# Mutations in a nanobody designed against a cytochrome c domain-containing protein

The target is a cytochrome c domain-containing protein from Pseudomonadota.

Target sequence: MKLFARTAFAAALLGSASFAGSIAPSDVQFGESGEIQASLTGVAGDAANGRKLFMNRKKGNCLACHVNTEMSEQTFHGEVGPELDGVADRYETEGLRGILVNSKMMFEGTIMPAFYKDAGYNRTLKKFIGKTILEAQEVEDVLAYLLTLKE

Starting nanobody, numbered sequentially rather than by an antibody scheme: QVQLVESGGGLVQTGDSLRLSCAASGRTFGFYAMGWFRQAPGKERELVAAIGIGKGKTYYADFAKGRFTISRDNAKNMLYLRMSSLKPEDTAVYYCAATNNMRDYLSEEKYKYWGQGTQVTVSS

In silico complex, binder last:
């Protein structure tokens, strides 16, 4: 059916849905306080992979600034940012998603990077054109890991 | 850590306006939800108003709605409470407080950092 062919073409646009369908960085909808209601992918995060991404120096690199006692096997935890122990008891899922995607939408003046933003990276410009630090599912994986960090 | 110091209290008359200020020290003021609490003699301390992070959703106790305005200036590390149409019942020590709990910044027990308080006295 021609309509299916066009639907498949629109699905190719999709980026969205079905997709594979990640919400593109420019399409992310932030609430008034910087929260994000919708999953970026519609696929549950993998907390084990999120844990790996959290400490990966080319991805989350979160230990550079945050103490996280669940990762006591890692020897260096920076203290520039707040400790993450118990963070799941202090923030809703939607708040943590917003912080990971672009913390500047929640915390004016923060130095925490926007992990899911493909514009405005100025440091080594060319290598980030059209890319984010974390992919959409990687954000959801780190989020799933963060949600395990309870008192 | 954050340290909080209130100012702007004093003796005023019924119907007057007054602005309380709270100066925060520490680089992390913008990471906290903030509240104003008050305690009248012989009464329990009660929430007056609270404000979230960022553009900050505000909350007001019923007695404060329409008369009091909470606001924050993250660049100056300041929290404010503008009080208008003051009544003798508003006489209390007013406290500035901060919490890192974004799930609940309306409950007093979530507030870990407190100022010393500033006295507001509203005469008849």
């Amino acid at each position: 059916m021609k309509l299916f062919a066009r639907t498949a073409f629109a699905a190719a646009l999709l980026g969205s849905a079905s997709f594979a369908g990640s919400i593109a960085p420019s399409d992310v909808q932030f609430g008034e306080s910087g929260e994000i209601q919708a999953s970026l992918t519609g696929v549950a995060g993998d907390a084990a992979n999120g844990r790996k991404l959290f400490m990966n120096r080319k991805k989350g690199n979160c230990l550079a600034c945050h103490v996280n006692t669940e990762m006591s096997e890692q020897t260096f935890h920076g203290e520039v940012g707040p400790e993450l122990d118990g963070v799941a008891d202090r923030y809703e899922t939607e708040g943590l998603r917003g912080i990971l995607v672009n913390s500047k939408m929640m915390f004016e003046g923060t130095i925490m990077p926007a992990f899911y933003k493909d514009a405005g990276y100025n440091r080594t410009l060319k290598k980030f054109i059209g890319k984010t630090i974390l992919e959409a599912q990687e954000v959801e994986d780190v989020l799933a890991y963060l949600l395990t960090l309870k008192e | 850590q954050v340290q909080l110091v209130e100012s702007g209290g004093g003796l005023v008359q019924t119907g007057d306006s007054l602005r309380l200020s709270c100066a925060a020290s520490g680089r992390t003021f913008g990471f906290y939800a903030m509240g104003w609490f008050r305690q009248a003699p012989g009464k329990e301390r009660e929430l007056v108003a609270a404000i979230g992070i960022g553009k900050g959703k505000t909350y007001y106790a019923d007695f404060a709605k329409g008369r009091f305005t909470i606001s924050r200036d993250n660049a100056k590390n300041m929290l404010y409470l503008r009080m208008s149409s003051l009544k003798p019942e508003d006489t209390a020590v007013y406290y500035c407080a901060a919490t890192n709990n974004m799930r609940d910044y309306l409950s007093e027990e979530k507030y870990k950092y407190w100022g010393q308080g500033t006295q507001v006295t509203v005469s008849s």

All structures and changes in binding described here are predictions, not measurements.

## Asn100Tyr and Asn101Asp

In the binder's CDR3, Asn100 rests against target Arg90, and Asn101 grazes target Asp89 and Arg90. Checked in silico, Asn100Tyr with Asn101Asp looks like a downgrade. The design cannot be placed reliably on the target, so contacts offer no explanation. The starting nanobody remains the reference, the best design so far, on which the next is built.

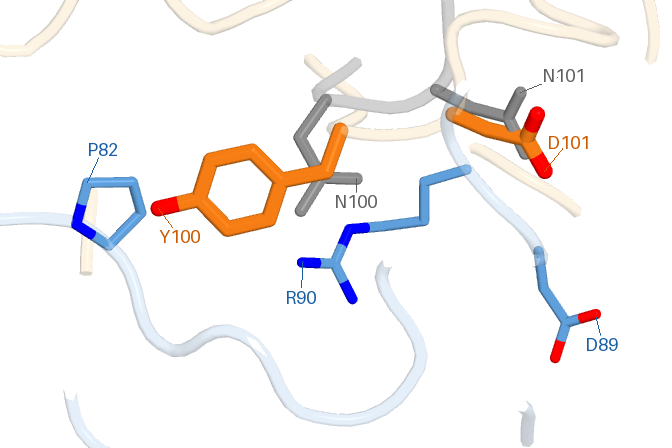
Asn100Tyr and Asn101Asp, with old side chains in gray, new ones in orange, and target Pro82, Asp89 and Arg90 in blue. Each close-up shows one of several predicted models, with close polar atoms joined by dashes; the text goes by what most predictions agree on, which may be fewer bonds.

## Met102Glu and Arg103Lys

Binder Met102 and Arg103, both in CDR3, form main-chain hydrogen bonds with target Arg90. Met102 also touches target Tyr91, while Arg103 lies along target Asp89 to Glu92, hydrogen-bonds to the Ala88 and Tyr91 backbones, and forms a salt bridge with Glu92. Following Met102Glu and Arg103Lys, the nanobody is predicted to bind far more strongly and becomes the reference.

The main-chain pairing survives, and Lys103 keeps the Ala88 bond but loses the Tyr91 bond and the salt bridge. Binder Phe31 now reaches target Pro82, and binder Ile53 reaches target Tyr91. The loops may seat better overall, but neither mutation can be credited alone.

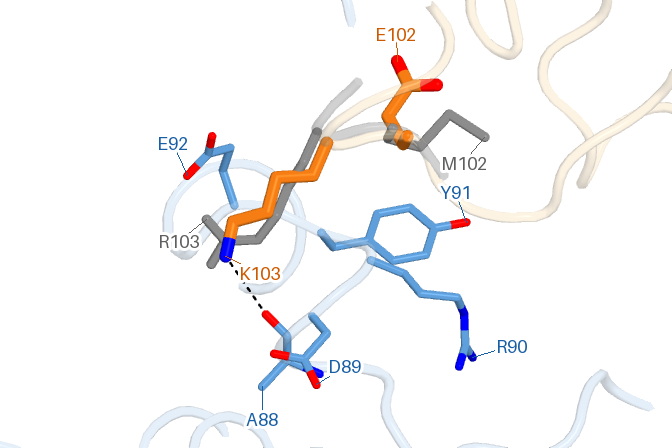
Met102Glu and Arg103Lys beside target Ala88 through Glu92.

## Asn101Tyr

Binder Asn101 now hydrogen-bonds to the backbone of target Asp89 and touches Arg90. With Asn101Tyr, modelled association is favored over the reference, and the mutation is carried forward. The ring lies against target Asp89 and Arg90 and the tyrosine hydrogen-bonds to Glu151, while binder Lys55 gains a backbone hydrogen bond to target Ser33. The broader side chain probably covers this patch better.

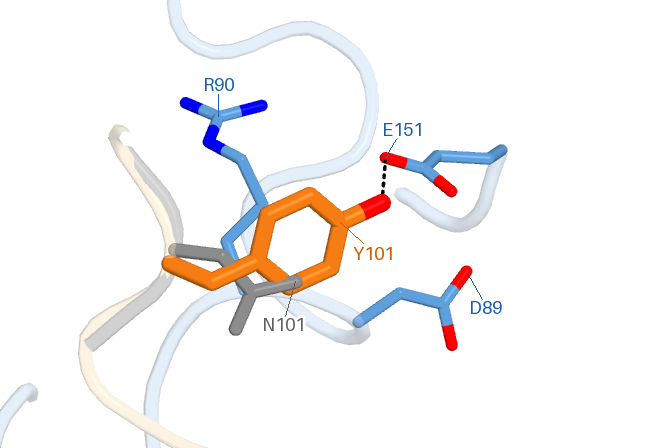
Asn101Tyr with target Asp89, Arg90 and Glu151.

## Tyr101Phe

Tyr101Phe removes the hydroxyl that links binder Tyr101 to target Glu151. Judged against the reference, the predicted effect on binding is about neutral, and tyrosine stays. Phenylalanine keeps the contacts with target Asp89 and Arg90, suggesting that the ring matters more than the hydrogen bond.

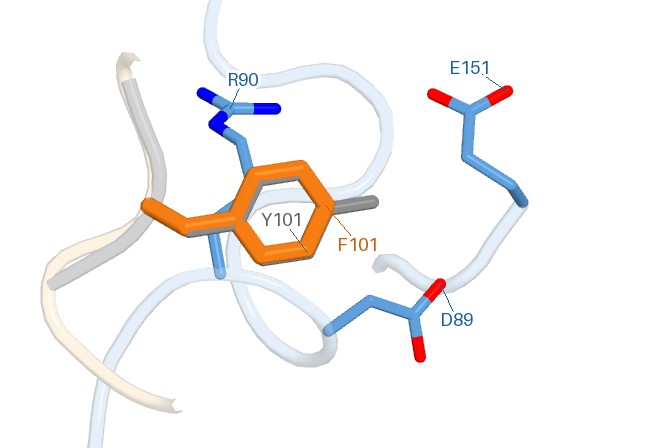
Tyr101Phe with target Asp89, Arg90 and Glu151.

## Phe31Leu

In CDR1, binder Phe31 touches target Pro82 and Phe107. The computed effect of Phe31Leu on binding is positive, and this design becomes the reference. Leucine meets the same nonpolar residues, so the contacts do not explain the gain.

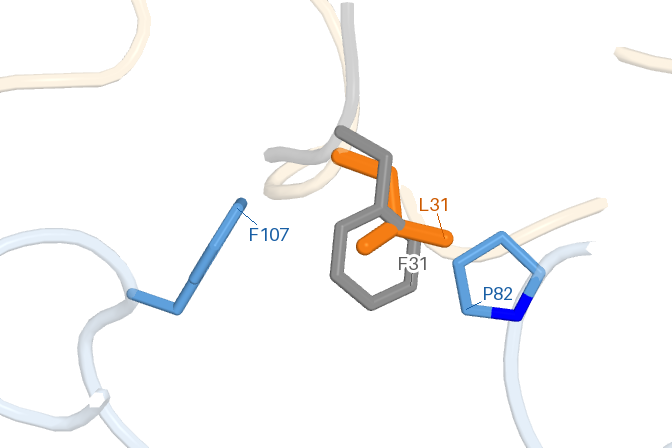
Phe31Leu near target Pro82 and Phe107.

## Leu31Trp

Leu31Trp puts a large indole where binder Leu31 meets target Pro82 and Phe107. Predicted affinity turns out higher, and the mutation is kept. Trp31 leaves Phe107 and lies across target Val80, Gly81 and Pro82. Its flat ring may suit the backbone exposed at glycine; size alone is an unlikely cause, since leucine outperforms the larger phenylalanine.

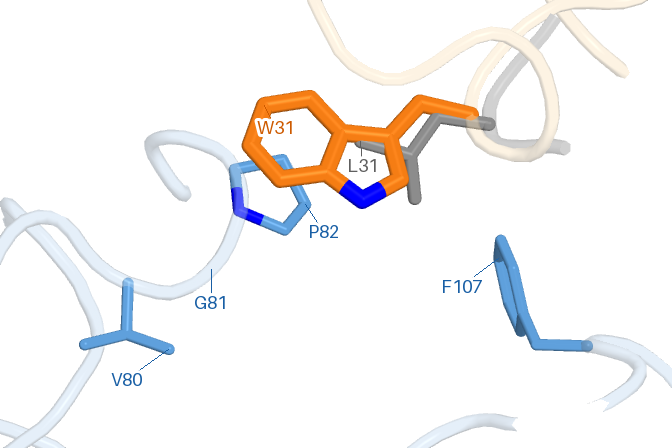
Leu31Trp with target Val80, Gly81, Pro82 and Phe107.

## Tyr101Ile

Binder Tyr101 contacts target Asp89, Arg90 and Glu151. Checked in silico, Tyr101Ile looks like a step down, and the reference stands. Isoleucine retains only Arg90, probably because a short, branched side chain cannot span the patch as a ring does. At target Met106, binder Ile53 loses contact and binder Lys55 gains a main-chain hydrogen bond.

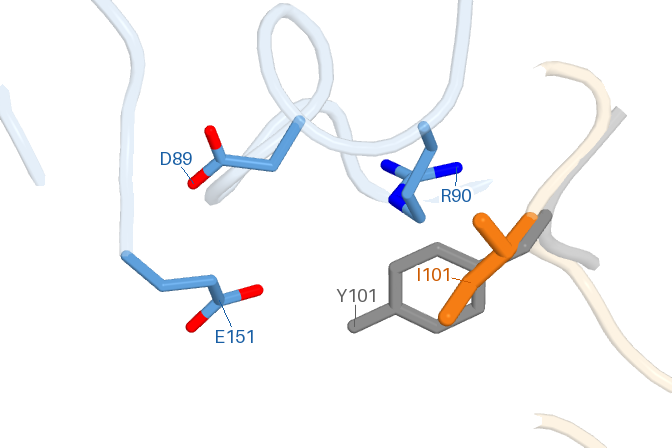
Tyr101Ile with target Asp89, Arg90 and Glu151.

## Asn100Lys

Binder Asn100 makes only glancing contact with target Arg90 and Tyr91. Following Asn100Lys, the nanobody is expected to bind more weakly, so asparagine stays. Lys100 rests against target Arg90, and binder Tyr101 loses target Asp89, although binder Lys55 gains hydrogen bonds to the target backbone at Met105 and Met106. A positive charge beside Arg90 with no acidic partner may be the cost.

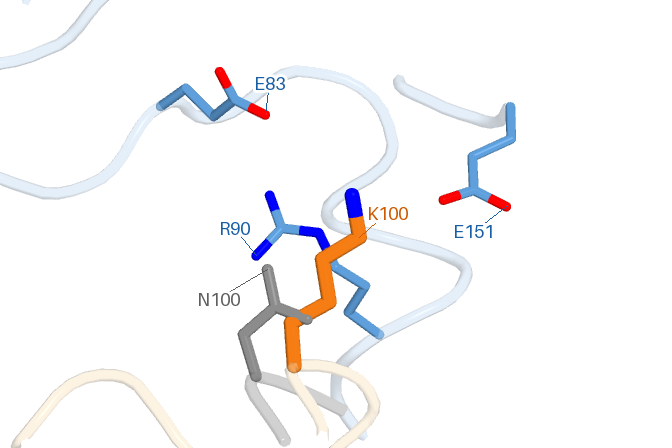
Asn100Lys with target Glu83, Arg90 and Glu151.

## Ile53Leu and Lys103Val

Binder Ile53, in CDR2, touches target Tyr91, Met106 and Phe107, while binder Lys103 runs along target Ala88 to Glu92. With Ile53Leu and Lys103Val, predicted association is strongly disfavored relative to the reference, and both are dropped.

Leu53 loses Met106, and Val103 keeps only the Arg90 main-chain bond and contact with Glu92. Binder Tyr101 loses its packing against target Asp89 and Glu151, while binder Glu102 gains a bond to the Glu92 backbone. Valine's short reach is a plausible cause, though this design does not isolate it.

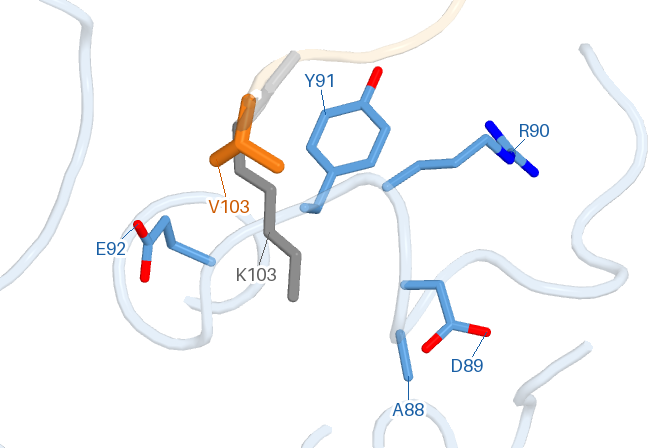
Lys103Val beside target Ala88 through Glu92.

## Gly56His and Asn100Arg

Binder Gly56, in CDR2, skims target Glu32 and Ser33, and binder Asn100 skims target Arg90 and Tyr91. Judged against the reference, the predicted effect of Gly56His with Asn100Arg is an improvement, and both are carried forward.

His56 lies against Glu32, and Arg100 forms a salt bridge with target Glu83 while touching the like-charged Arg90. Binder Lys55 engages target Lys104, Met105 and Met106, as binder Ile53 releases Tyr91 and Met106. The salt bridge, which lysine at 100 lacks, may offset the repulsion, but the contributions of the mutations cannot be separated.

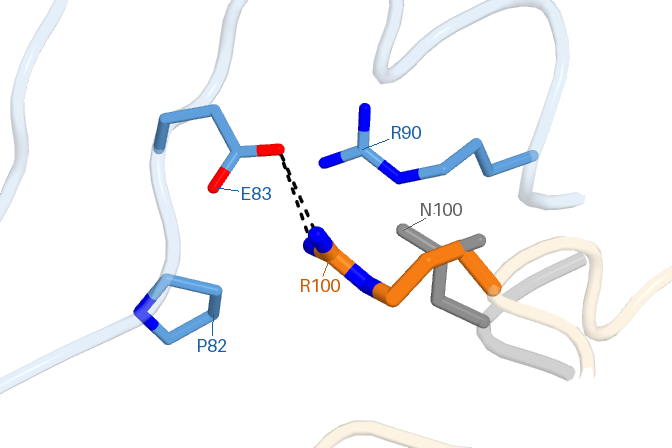
Asn100Arg with target Pro82, Glu83 and Arg90.

## Trp31Leu and Lys103Phe

Binder Trp31 covers target Gly81 and Pro82, and binder Lys103 hydrogen-bonds to the backbone of target Ala88. The computed effect of Trp31Leu with Lys103Phe on binding is strongly negative, and the reference is unchanged. No dependable bound structure emerges. Leucine reverses an earlier gain and a phenyl ring cannot donate lysine's hydrogen bond, so both may contribute.

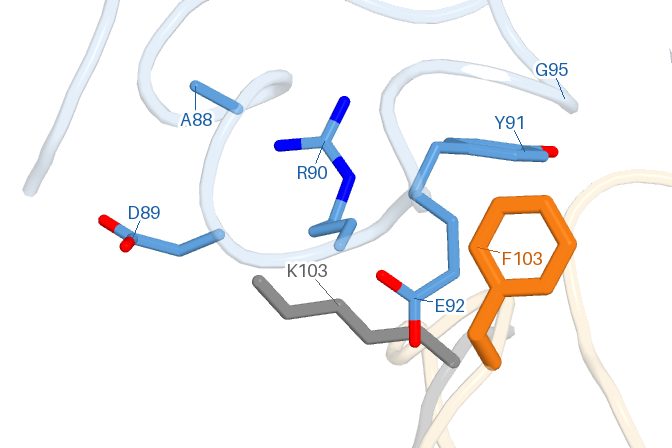
Lys103Phe laid onto the reference pose, with target Ala88 through Glu92 and Gly95.

## Glu102Arg and Asp104Pro

Binder Glu102 pairs with the main chain of target Arg90 and touches Tyr91, while binder Asp104 only brushes target Asp89. Predicted affinity following Glu102Arg and Asp104Pro turns out far lower, and neither is kept.

Arg102 adds a salt bridge with target Glu92 and contact with Met106, and Pro104 has no lasting contact. The binder shifts, however, and its Lys55 loses target Ser33, Lys104 and Met105. Either arginine's bulk or proline's constraint on the loop could cause the shift.

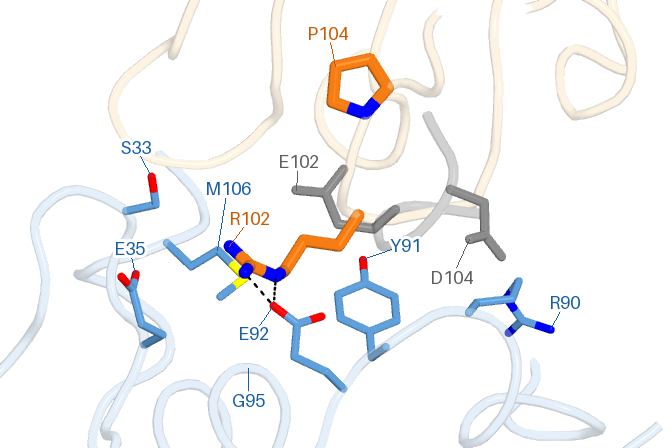
Glu102Arg and Asp104Pro with target residues including Ser33, Arg90, Tyr91, Glu92 and Met106.

## Tyr101Arg

Binder Tyr101 lies against target Arg90 and the acidic Asp89 and Glu151. Checked in silico, Tyr101Arg looks like a major downgrade, and tyrosine is retained. Arg101 forms a salt bridge with Glu151 and hydrogen-bonds to the Asp89 backbone, but no longer touches Arg90. Charge pairing apparently cannot replace a neutral ring against that arginine.

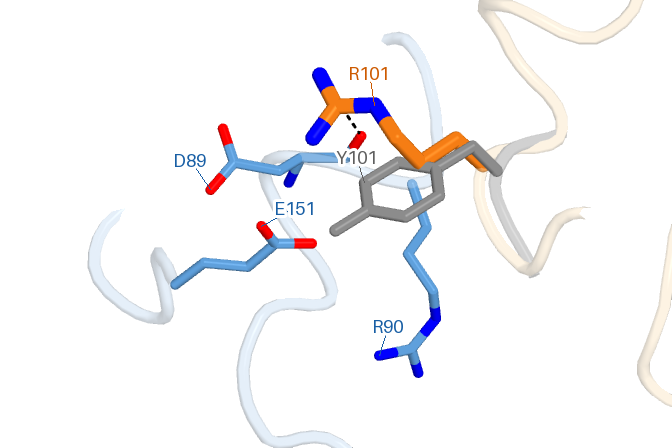
Tyr101Arg with target Asp89, Arg90 and Glu151.

## Glu102Asp

Glu102Asp shortens the binder residue that touches target Tyr91 and pairs with the Arg90 main chain. Following this mutation, the nanobody is predicted to bind more weakly, so glutamate stays. Asp102 keeps those contacts but brings its charge close to target Glu92, a likely source of repulsion. Binder Lys55 also loses its bond to target Lys104. New contacts from binder Arg27, Ile53 and Lys57 to target Glu79, Tyr91 and Glu92, respectively, do not appear to compensate.

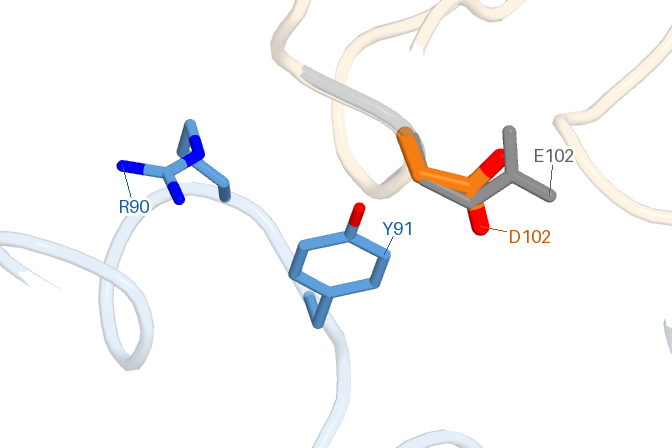
Glu102Asp with target Arg90 and Tyr91.

## Ile53Leu

In the current reference, binder Ile53 touches only target Phe107. With Ile53Leu alone, modelled association is disfavored, and isoleucine is retained. Leucine adds contacts with target Tyr91 and Met106, but binder Lys55 loses target Ser33, Lys104 and Met105. The altered branching may move CDR2 enough to cost more than it gains.

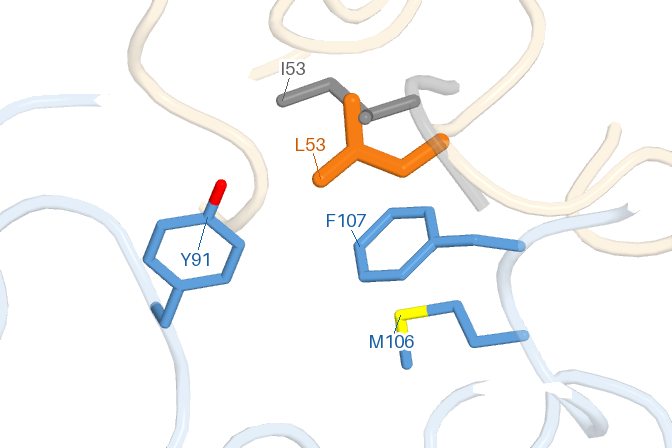
Ile53Leu with target Tyr91, Met106 and Phe107.

## Tyr101Gly

Tyr101Gly removes the binder side chain that meets target Asp89, Arg90 and Glu151. Judged against the reference, the predicted effect on binding is a large reduction, and the mutation is dropped. Gly101 scarcely reaches target Arg90 and Tyr91, and binder Lys55 loses its bond to target Ser33 and its packing against Met106. Loss of the ring's surface, perhaps with added loop flexibility, is the likely reason.

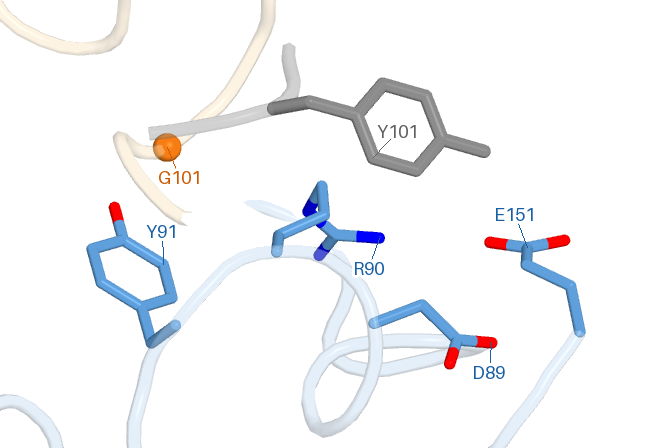
Tyr101Gly with target Asp89, Arg90, Tyr91 and Glu151.

## Lys103Gly

Binder Lys103 lies along target Asp89 to Glu92 and hydrogen-bonds to the Ala88 and Arg90 backbones. The computed effect of Lys103Gly on binding is strongly negative, and lysine stays. The design has no reliable placement from which to read contacts, but the result suggests that the long side chain helps anchor CDR3.

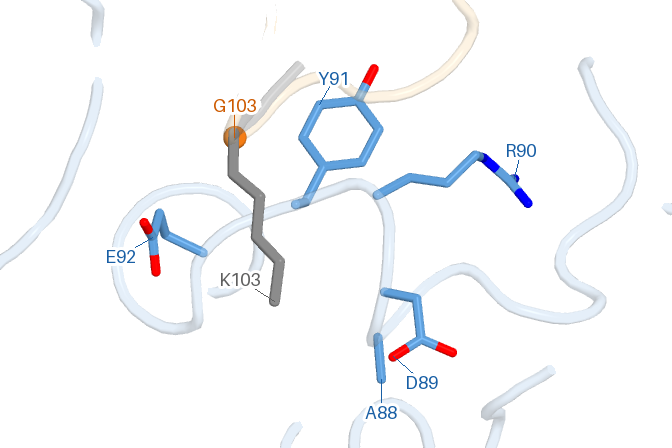
Lys103Gly laid onto the reference pose, with target Ala88 through Glu92.

## Gly54Arg

Binder Gly54, in CDR2, lightly contacts target Met106 and Phe107. Predicted affinity following Gly54Arg turns out lower, and the reference stands. Arg54 touches target Ser33, Met105 and Met106 and hydrogen-bonds to the Met105 backbone. Binder Ile53 and Lys57 also gain contacts, but Lys55 loses target Ser33, Lys104 and Met105, so arginine seems to displace its neighbor.

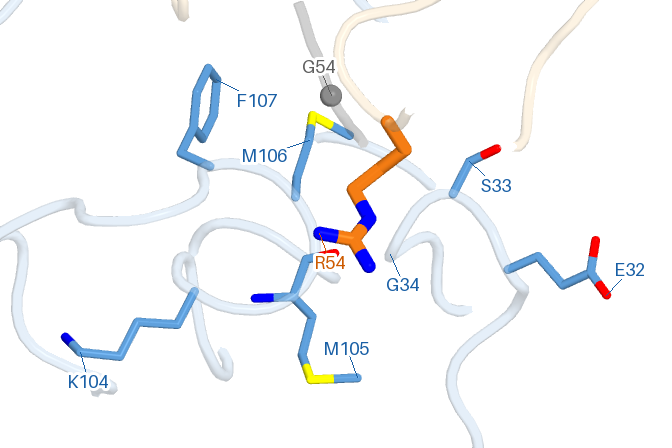
Gly54Arg with target Glu32 through Gly34 and Lys104 through Phe107.

## The resulting design and what the predictions favor

The best design overall carries Phe31Trp, Gly56His, Asn100Arg, Asn101Tyr, Met102Glu and Arg103Lys. It is predicted to bind far better than the starting nanobody, and its interface is modelled with confidence.

Final sequence: QVQLVESGGGLVQTGDSLRLSCAASGRTFGWYAMGWFRQAPGKERELVAAIGIGKHKTYYADFAKGRFTISRDNAKNMLYLRMSSLKPEDTAVYYCAATRYEKDYLSEEKYKYWGQGTQVTVSS

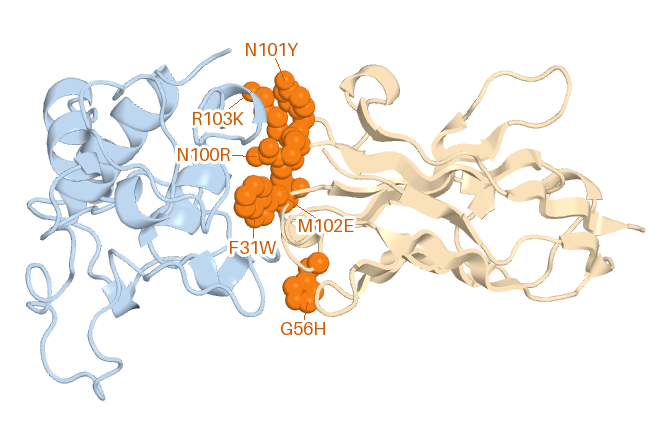
The final complex, with the target in pale blue, the binder in pale orange and side chains that differ from the start as orange spheres.

The predictions favor a CDR3 that lies along target Ala88 to Glu92, with binder positions 102 and 103 paired to the Arg90 main chain. At 101 they favor an aromatic ring against target Asp89 and Arg90: tyrosine and phenylalanine serve about equally, whereas isoleucine, arginine and glycine fall short. At 103 they favor a long hydrogen-bond donor that reaches target Ala88, with lysine alongside Glu102 the best combination tried. Glycine there is strongly disfavored, as are the double mutants carrying valine or phenylalanine.

Around this core, the predictions favor tryptophan at binder position 31 over target Gly81 and Pro82, isoleucine at 53 against target Phe107, and glycine at 54. Binder His56 and Arg100 are favored as a pair, reaching target Glu32 and Glu83. The predictions argue against uncompensated like charges beside target Arg90 or Glu92. They also argue against pulling binder Lys55 away from target Ser33, Lys104 and Met105, even when the mutated residue gains contacts of its own.